# Side chains at the interface: a minibinder for a Facklamia protein

The target was a Facklamia protein involved in ribonucleotide reduction, or possibly one domain of it. Its site combined loops and helices bearing acidic, polar and hydrophobic side chains. All structures and binding outcomes here were model predictions, and experiments might show otherwise.

Target sequence: MLAIVFISLTGQTRRFVEKLSADQQLEIDDRNCDVTMKQPFLLIVPTYQEIVRELVDDFLAVEGNLEKCRGIVGAGNLNFAQLFCFTAKDISRDYRIPLIHQIEFQGNETDVSYIKEVMRNG

Starting binder sequence: PTRAERIAMIRELIIELVPIFKELYAKERSGEISAEELQARKAELMEKTPDKGVFIESMNLARQ

The 64-residue binder met the target through helix 1, helix 3 and adjoining loops. Each trial introduced mutations into the best binder so far, called the parent sequence. Mutations came in pairs, so neither partner alone could be credited with an outcome.

## Trial 1: E47A and D51E

When E47A and D51E were introduced, the predicted verdict for binding was impairment. Binder position 47, in helix 2, made no stable contact either way. The binder's loop residue D51 had rested against target Y48 and Q49, hydrogen bonding to the Q49 backbone. The longer glutamate lost these contacts and lay near target E50, suggesting charge repulsion in this pose.

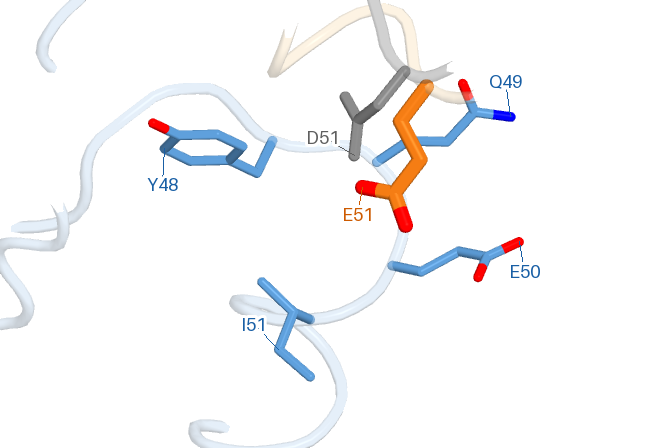
D51E, with the old side chain gray, the new one orange, and target Y48, Q49, E50 and I51 blue. Each close-up shows one of several predicted models, with close polar atoms joined by dashes; a bond that most other predictions lack is treated as absent in the text.

## Trial 2: P19K and I56S

For the P19K and I56S variant, computed binding showed a gain over the parent sequence. Binder position 19 stayed off the interface. In helix 3, I56 had packed against target F80; serine kept that contact and added a hydrogen bond to target N77, whose amide plausibly suited a small polar neighbor. Binder E57 also gained a hydrogen bond to target Q12. Both mutations were carried forward.

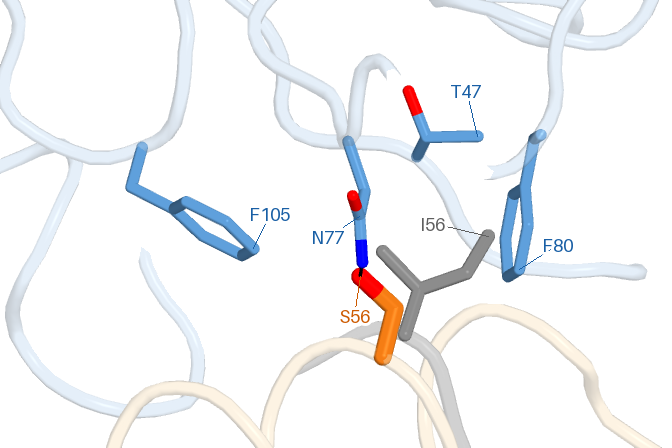
I56S beside target T47, N77, F80 and F105.

## Trial 3: R6E and L61E

Following R6E and L61E, predicted binding was greatly reduced, and no reliable pose emerged. In helix 1, R6 had formed salt bridges with target E50 and E54, so glutamate there would probably be repelled. In helix 3, L61 had supplied nonpolar packing against target T10 and Q12.

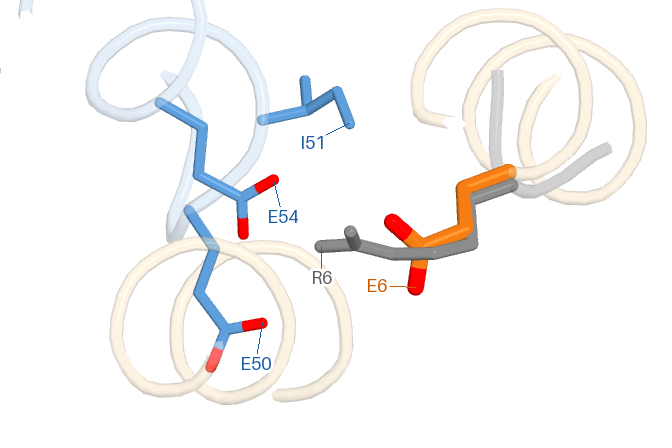
R6E, overlaid on the parent pose, near target E50, I51 and E54.

## Trial 4: M9R and M59A

Of the parent sequence and the M9R and M59A variant, the better predicted binder was the variant. Binder position 9 had no lasting contact before or after, and M59 had only grazed target N77, which alanine did not engage. The contacts did not explain the gain. Both mutations joined the parent sequence.

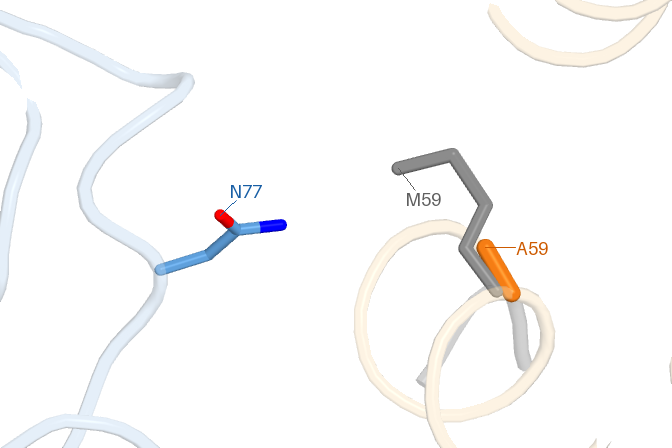
M59A near target N77.

## Trial 5: R11H and N60K

Once R11H and N60K were introduced, the modelled interaction weakened sharply. In helix 1, histidine lost the hydrogen bond from R11 to the backbone of target L9. In helix 3, lysine still touched target F105 but traded N60's hydrogen bond to target Q12 for a salt bridge with target E104. Binder E57 also lost its hold on target Q12 and Y48. The new charge pair apparently could not compensate.

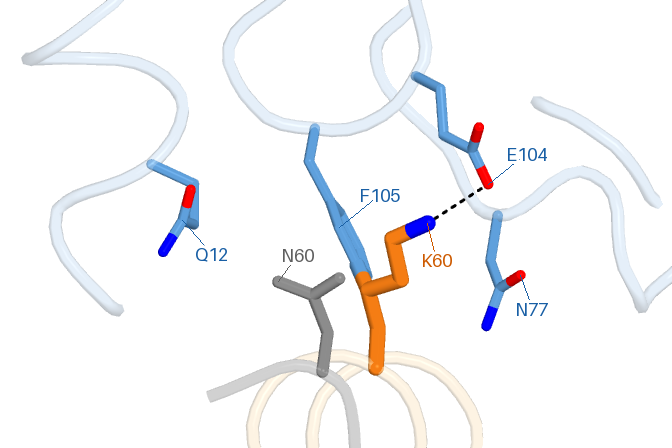
N60K among target Q12, N77, E104 and F105.

## Trial 6: R11Q and E57D

With R11Q and E57D, the computed verdict was severe impairment. Glutamine preserved the hydrogen bond to the target L9 backbone but removed a positive charge. Binder E57, in helix 3, had hydrogen bonded to target T10 and Q12; the shorter aspartate bonded to Q12 and Y48 instead. Binder Q64 lost its bond to target Q12. Charge and reach may have mattered more than simply having hydrogen bonds.

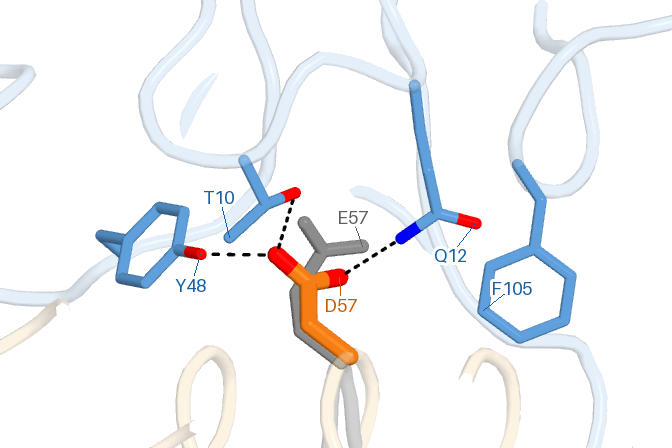
E57D with target T10, Q12, Y48 and F105.

## Trial 7: D51T and N60T

Predicted binding of the D51T and N60T variant showed a large loss relative to the parent sequence, with no dependable pose. Binder D51 had hydrogen bonded to the target Q49 backbone, and N60 to target Q12. Threonine, which branches close to the backbone, perhaps could not place its hydroxyl where those polar groups had sat.

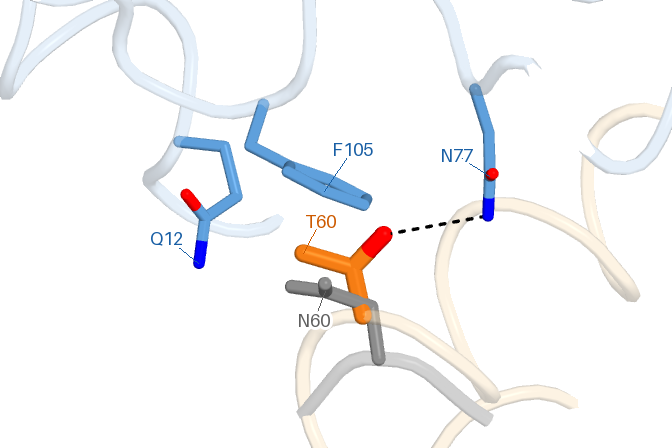
N60T near target Q12, N77 and F105.

## Trial 8: G53E and E57K

After G53E and E57K, expected binding fell steeply, and the binder could not be placed reliably. G53, in helix 3, had just brushed target T47 and Y48, where a glutamate might have been crowded. Lysine at 57 replaced a carboxylate with a group unable to accept hydrogen bonds from target T10 and Q12.

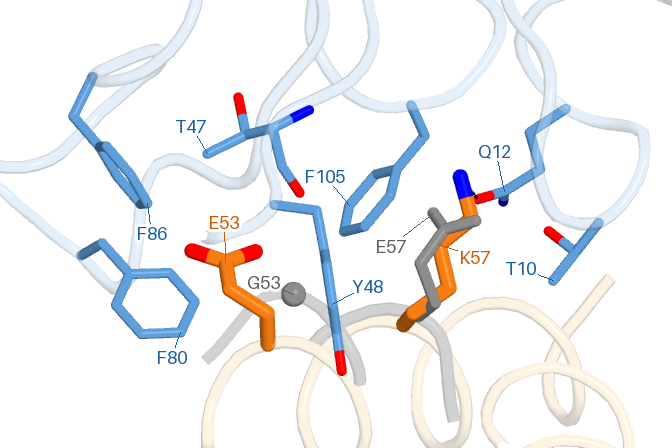
G53E and E57K with target T10, Q12, T47, Y48 and F80.

## Trial 9: F55L and E57L

Between the F55L and E57L variant and the parent sequence, the predictions strongly favored the parent. The variant's pose was unresolved. Binder F55 had no stable target contact in the parent, though it may have supported the fold. Leucine at 57 could not hydrogen bond to target T10 or Q12, the more evident chemical loss.

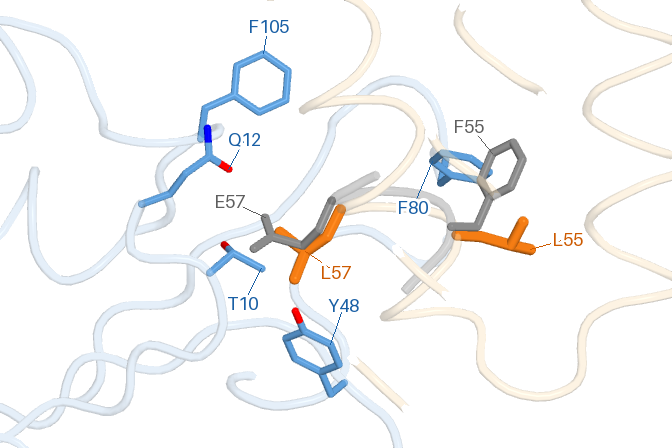
F55L and E57L with target T10, Q12, Y48, F80 and F105.

## Trial 10: I14G and D51E

Once I14G and D51E were in place, the predicted interaction strengthened. Glycine gave up I14's packing on target T10 and Y48, yet helix 1 gained contacts: I7 with target D30, I10 with target L9, and R11 with the target S8 backbone. Removing bulk may have let the helix settle differently.

Unlike in trial 1, binder E51 retained the packing on target Y48 and Q49 and the bond to the Q49 backbone, so its behavior seemed to depend on context. Both mutations were kept.

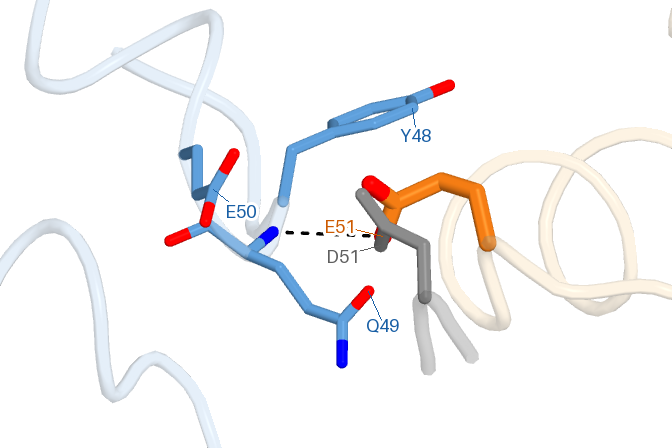
D51E beside target Y48, Q49 and E50.

## Trial 11: R3M and E57V

When R3M and E57V were introduced, the modelled verdict was heavy impairment, without a trustworthy pose. In helix 1, R3 had packed on target I51 and L55 and formed salt bridges with target D30 and D58. Methionine could imitate only its nonpolar stem. Valine likewise could not supply E57's hydrogen bonds, by now to target T10 and Y48.

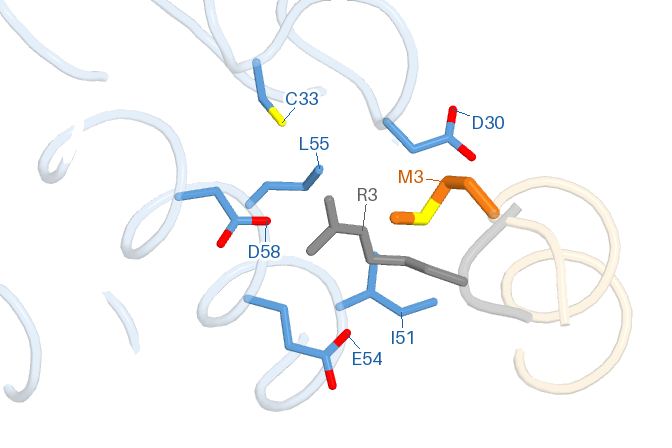
R3M among target D30, I51, E54, L55 and D58.

## Trial 12: R6S and R11W

For R6S with R11W, computed binding showed a major loss against the parent sequence, and the pose was uncertain. Serine lacked the length and charge to pair with target E50 and E54. Binder R11, although near target R14, had formed a salt bridge with target D29 in this parent, which tryptophan could not replace.

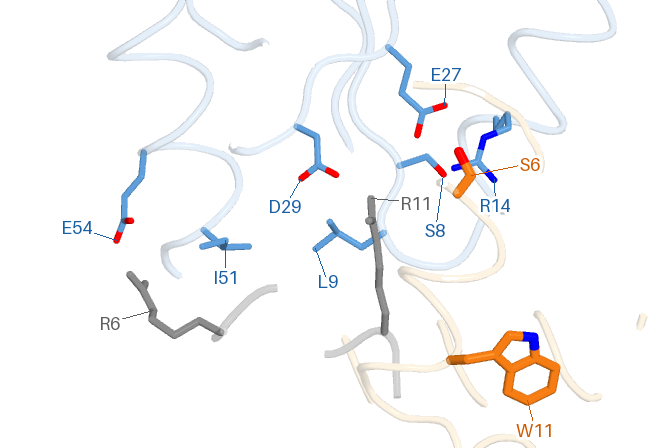
R6S and R11W, overlaid on the parent pose, with target S8, R14, D29, I51 and E54.

## Trial 13: I7V and Q64T

Following I7V and Q64T, predicted binding was essentially unaltered. Valine, in helix 1, still touched target D30 and I51 but no longer L55. At the binder's C terminus, threonine preserved a hydrogen bond to target R15. Binder R3 lost contact with target D30, and R11 its bond to target S8, suggesting that these contacts had some slack. The parent sequence was retained.

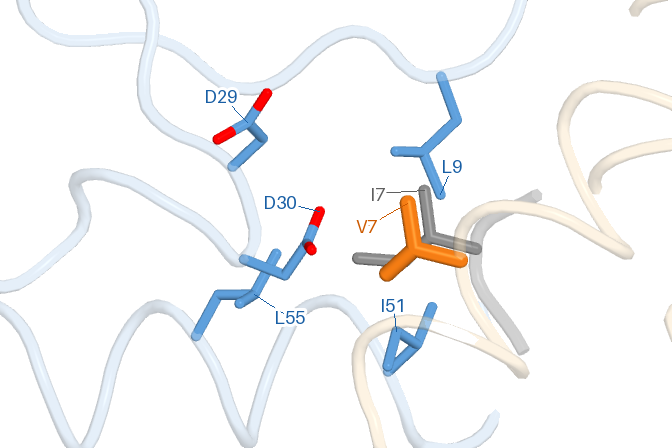
I7V near target L9, D30, I51 and L55.

## Trial 14: R3T and R11Y

Of the parent sequence and the R3T and R11Y variant, the parent was by far the better predicted binder. No convincing pose was found for the variant. Both mutations removed positive charge from helix 1, probably leaving target D29, D30 and D58 without partners.

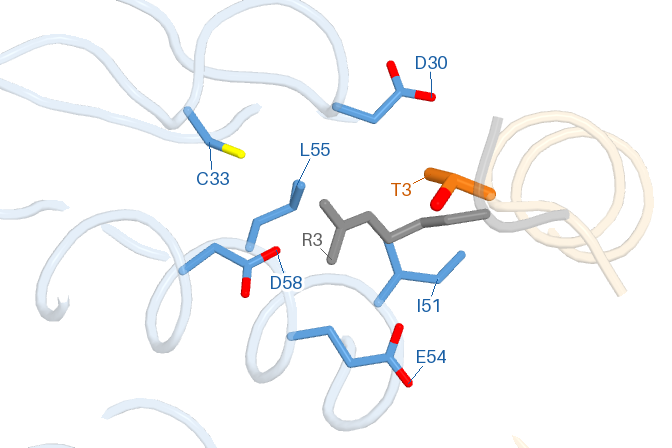
R3T with target D30, I51, L55 and D58.

## Trial 15: R11A and L61E

Once R11A and L61E were introduced, the computed interaction weakened greatly. Alanine merely grazed target L9, losing arginine's links to target S8 and D29. Glutamate at 61 formed a salt bridge with target R15 but gave up leucine's packing on target T10 and Q12. As in trial 5, a new charge pair seemed insufficient to offset the losses.

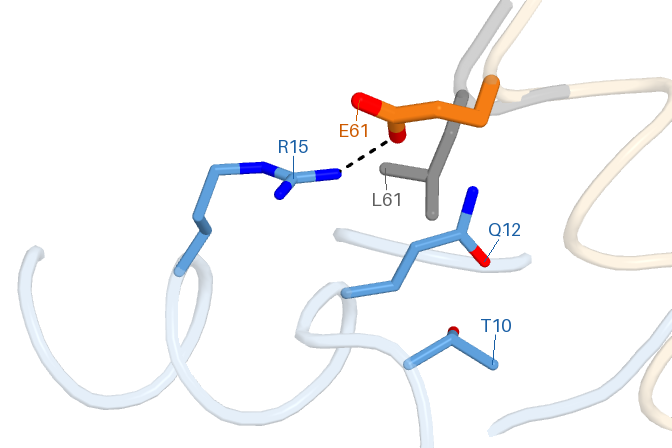
L61E beside target T10, Q12 and R15.

## Trial 16: R3T and E57D

With R3T and E57D, the predicted verdict was again severe impairment, and no pose could be trusted. Threonine could not form R3's salt bridges to target D30 and D58. Aspartate kept E57's charge, but its shorter reach may have fitted poorly between target T10 and Y48.

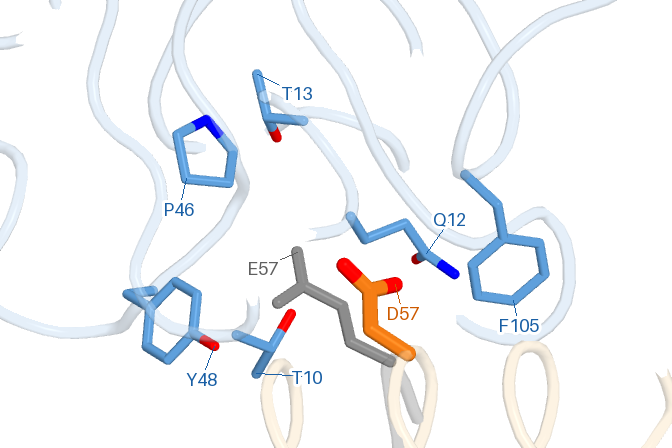
E57D, overlaid on the parent pose, with target T10, Q12 and Y48.

## Trial 17: E57L and L61N

Modelled binding of the E57L and L61N variant showed a large loss relative to the parent sequence, with its placement left uncertain. The pair reversed the polarity of neighboring helix 3 positions. Leucine could not hydrogen bond to target T10 and Y48, while asparagine offered less nonpolar surface to target T10, Q12 and R15.

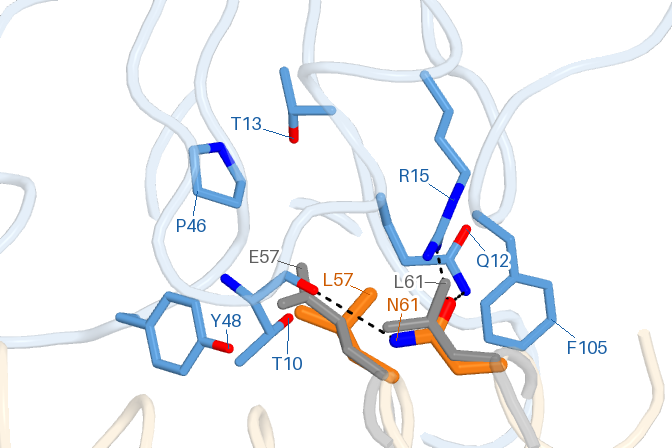
E57L and L61N with target T10, Q12, R15 and Y48.

## Trial 18: A4H and R11Y

Following A4H and R11Y, expected binding was greatly reduced. In helix 1, A4 had scarcely reached target D30, and histidine added a hydrogen bond to it. Tyrosine, however, only brushed target L9 and lost R11's links to target S8 and D29. Binder R6 also stopped packing on target I51. The losses apparently outweighed the new bond.

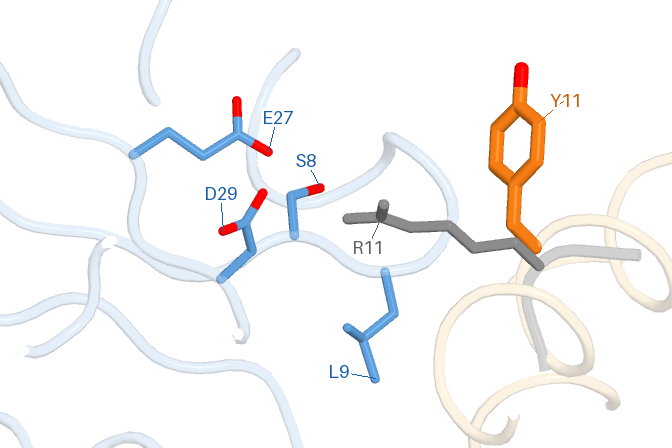
R11Y near target S8, L9, E27 and D29.

## Trial 19: R11L and V54L

Between the R11L and V54L variant and the parent sequence, the parent was predicted to bind far better, and the variant had no reliable pose. Leucine at 11 could reproduce neither the hydrogen bond to target S8 nor the salt bridge to target D29. In helix 3, V54 had rested on target Y48, where a larger residue might have been cramped.

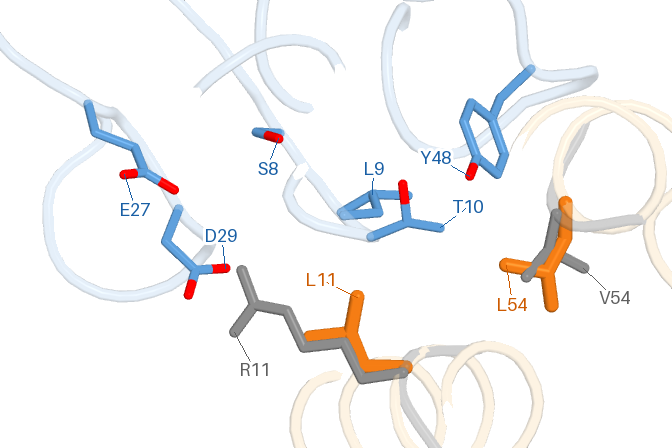
R11L and V54L, overlaid on the parent pose, with target S8, L9, D29 and Y48.

## The resulting design

The best design came from trial 10 and carried M9R, I14G, P19K, D51E, I56S and M59A. It was predicted to bind far better than the starting sequence, with a confidently modelled interface.

Final binder sequence: PTRAERIARIRELGIELVKIFKELYAKERSGEISAEELQARKAELMEKTPEKGVFSESANLARQ

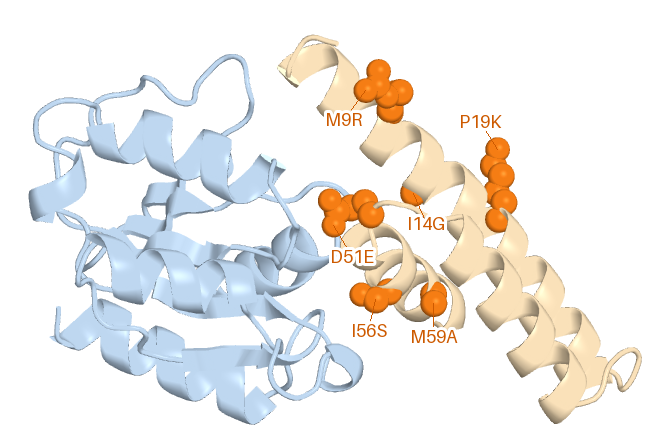
The final complex, with the target pale blue, the binder pale orange, and side chains differing from the start as orange spheres.

## What the target favored

On helix 1, the predictions favored long, positive side chains facing the target's acids: R3 toward D30 and D58, R6 toward E50 and E54, and R11 toward D29. Binder I7 and I10 supplied nonpolar packing around target I51, with valine tolerated at 7.

On helix 3, they favored glutamate at 57 to bond with target T10 and Y48, asparagine at 60 for target Q12, and leucine at 61 against target T10, Q12 and R15. Binder V54 and the loop's E51 lay against target Y48, and glutamine or threonine at 64 bonded to target R15. Small residues at binder positions 14, 56 and 59 accompanied the gains, though none was tested alone.

The predictions argued against removing the interface arginines, shortening E57 or changing its charge, and trading the contacts of N60 or L61 for new salt bridges. Every variant altering R11 or E57 fared much worse, making these the best-supported residues to preserve.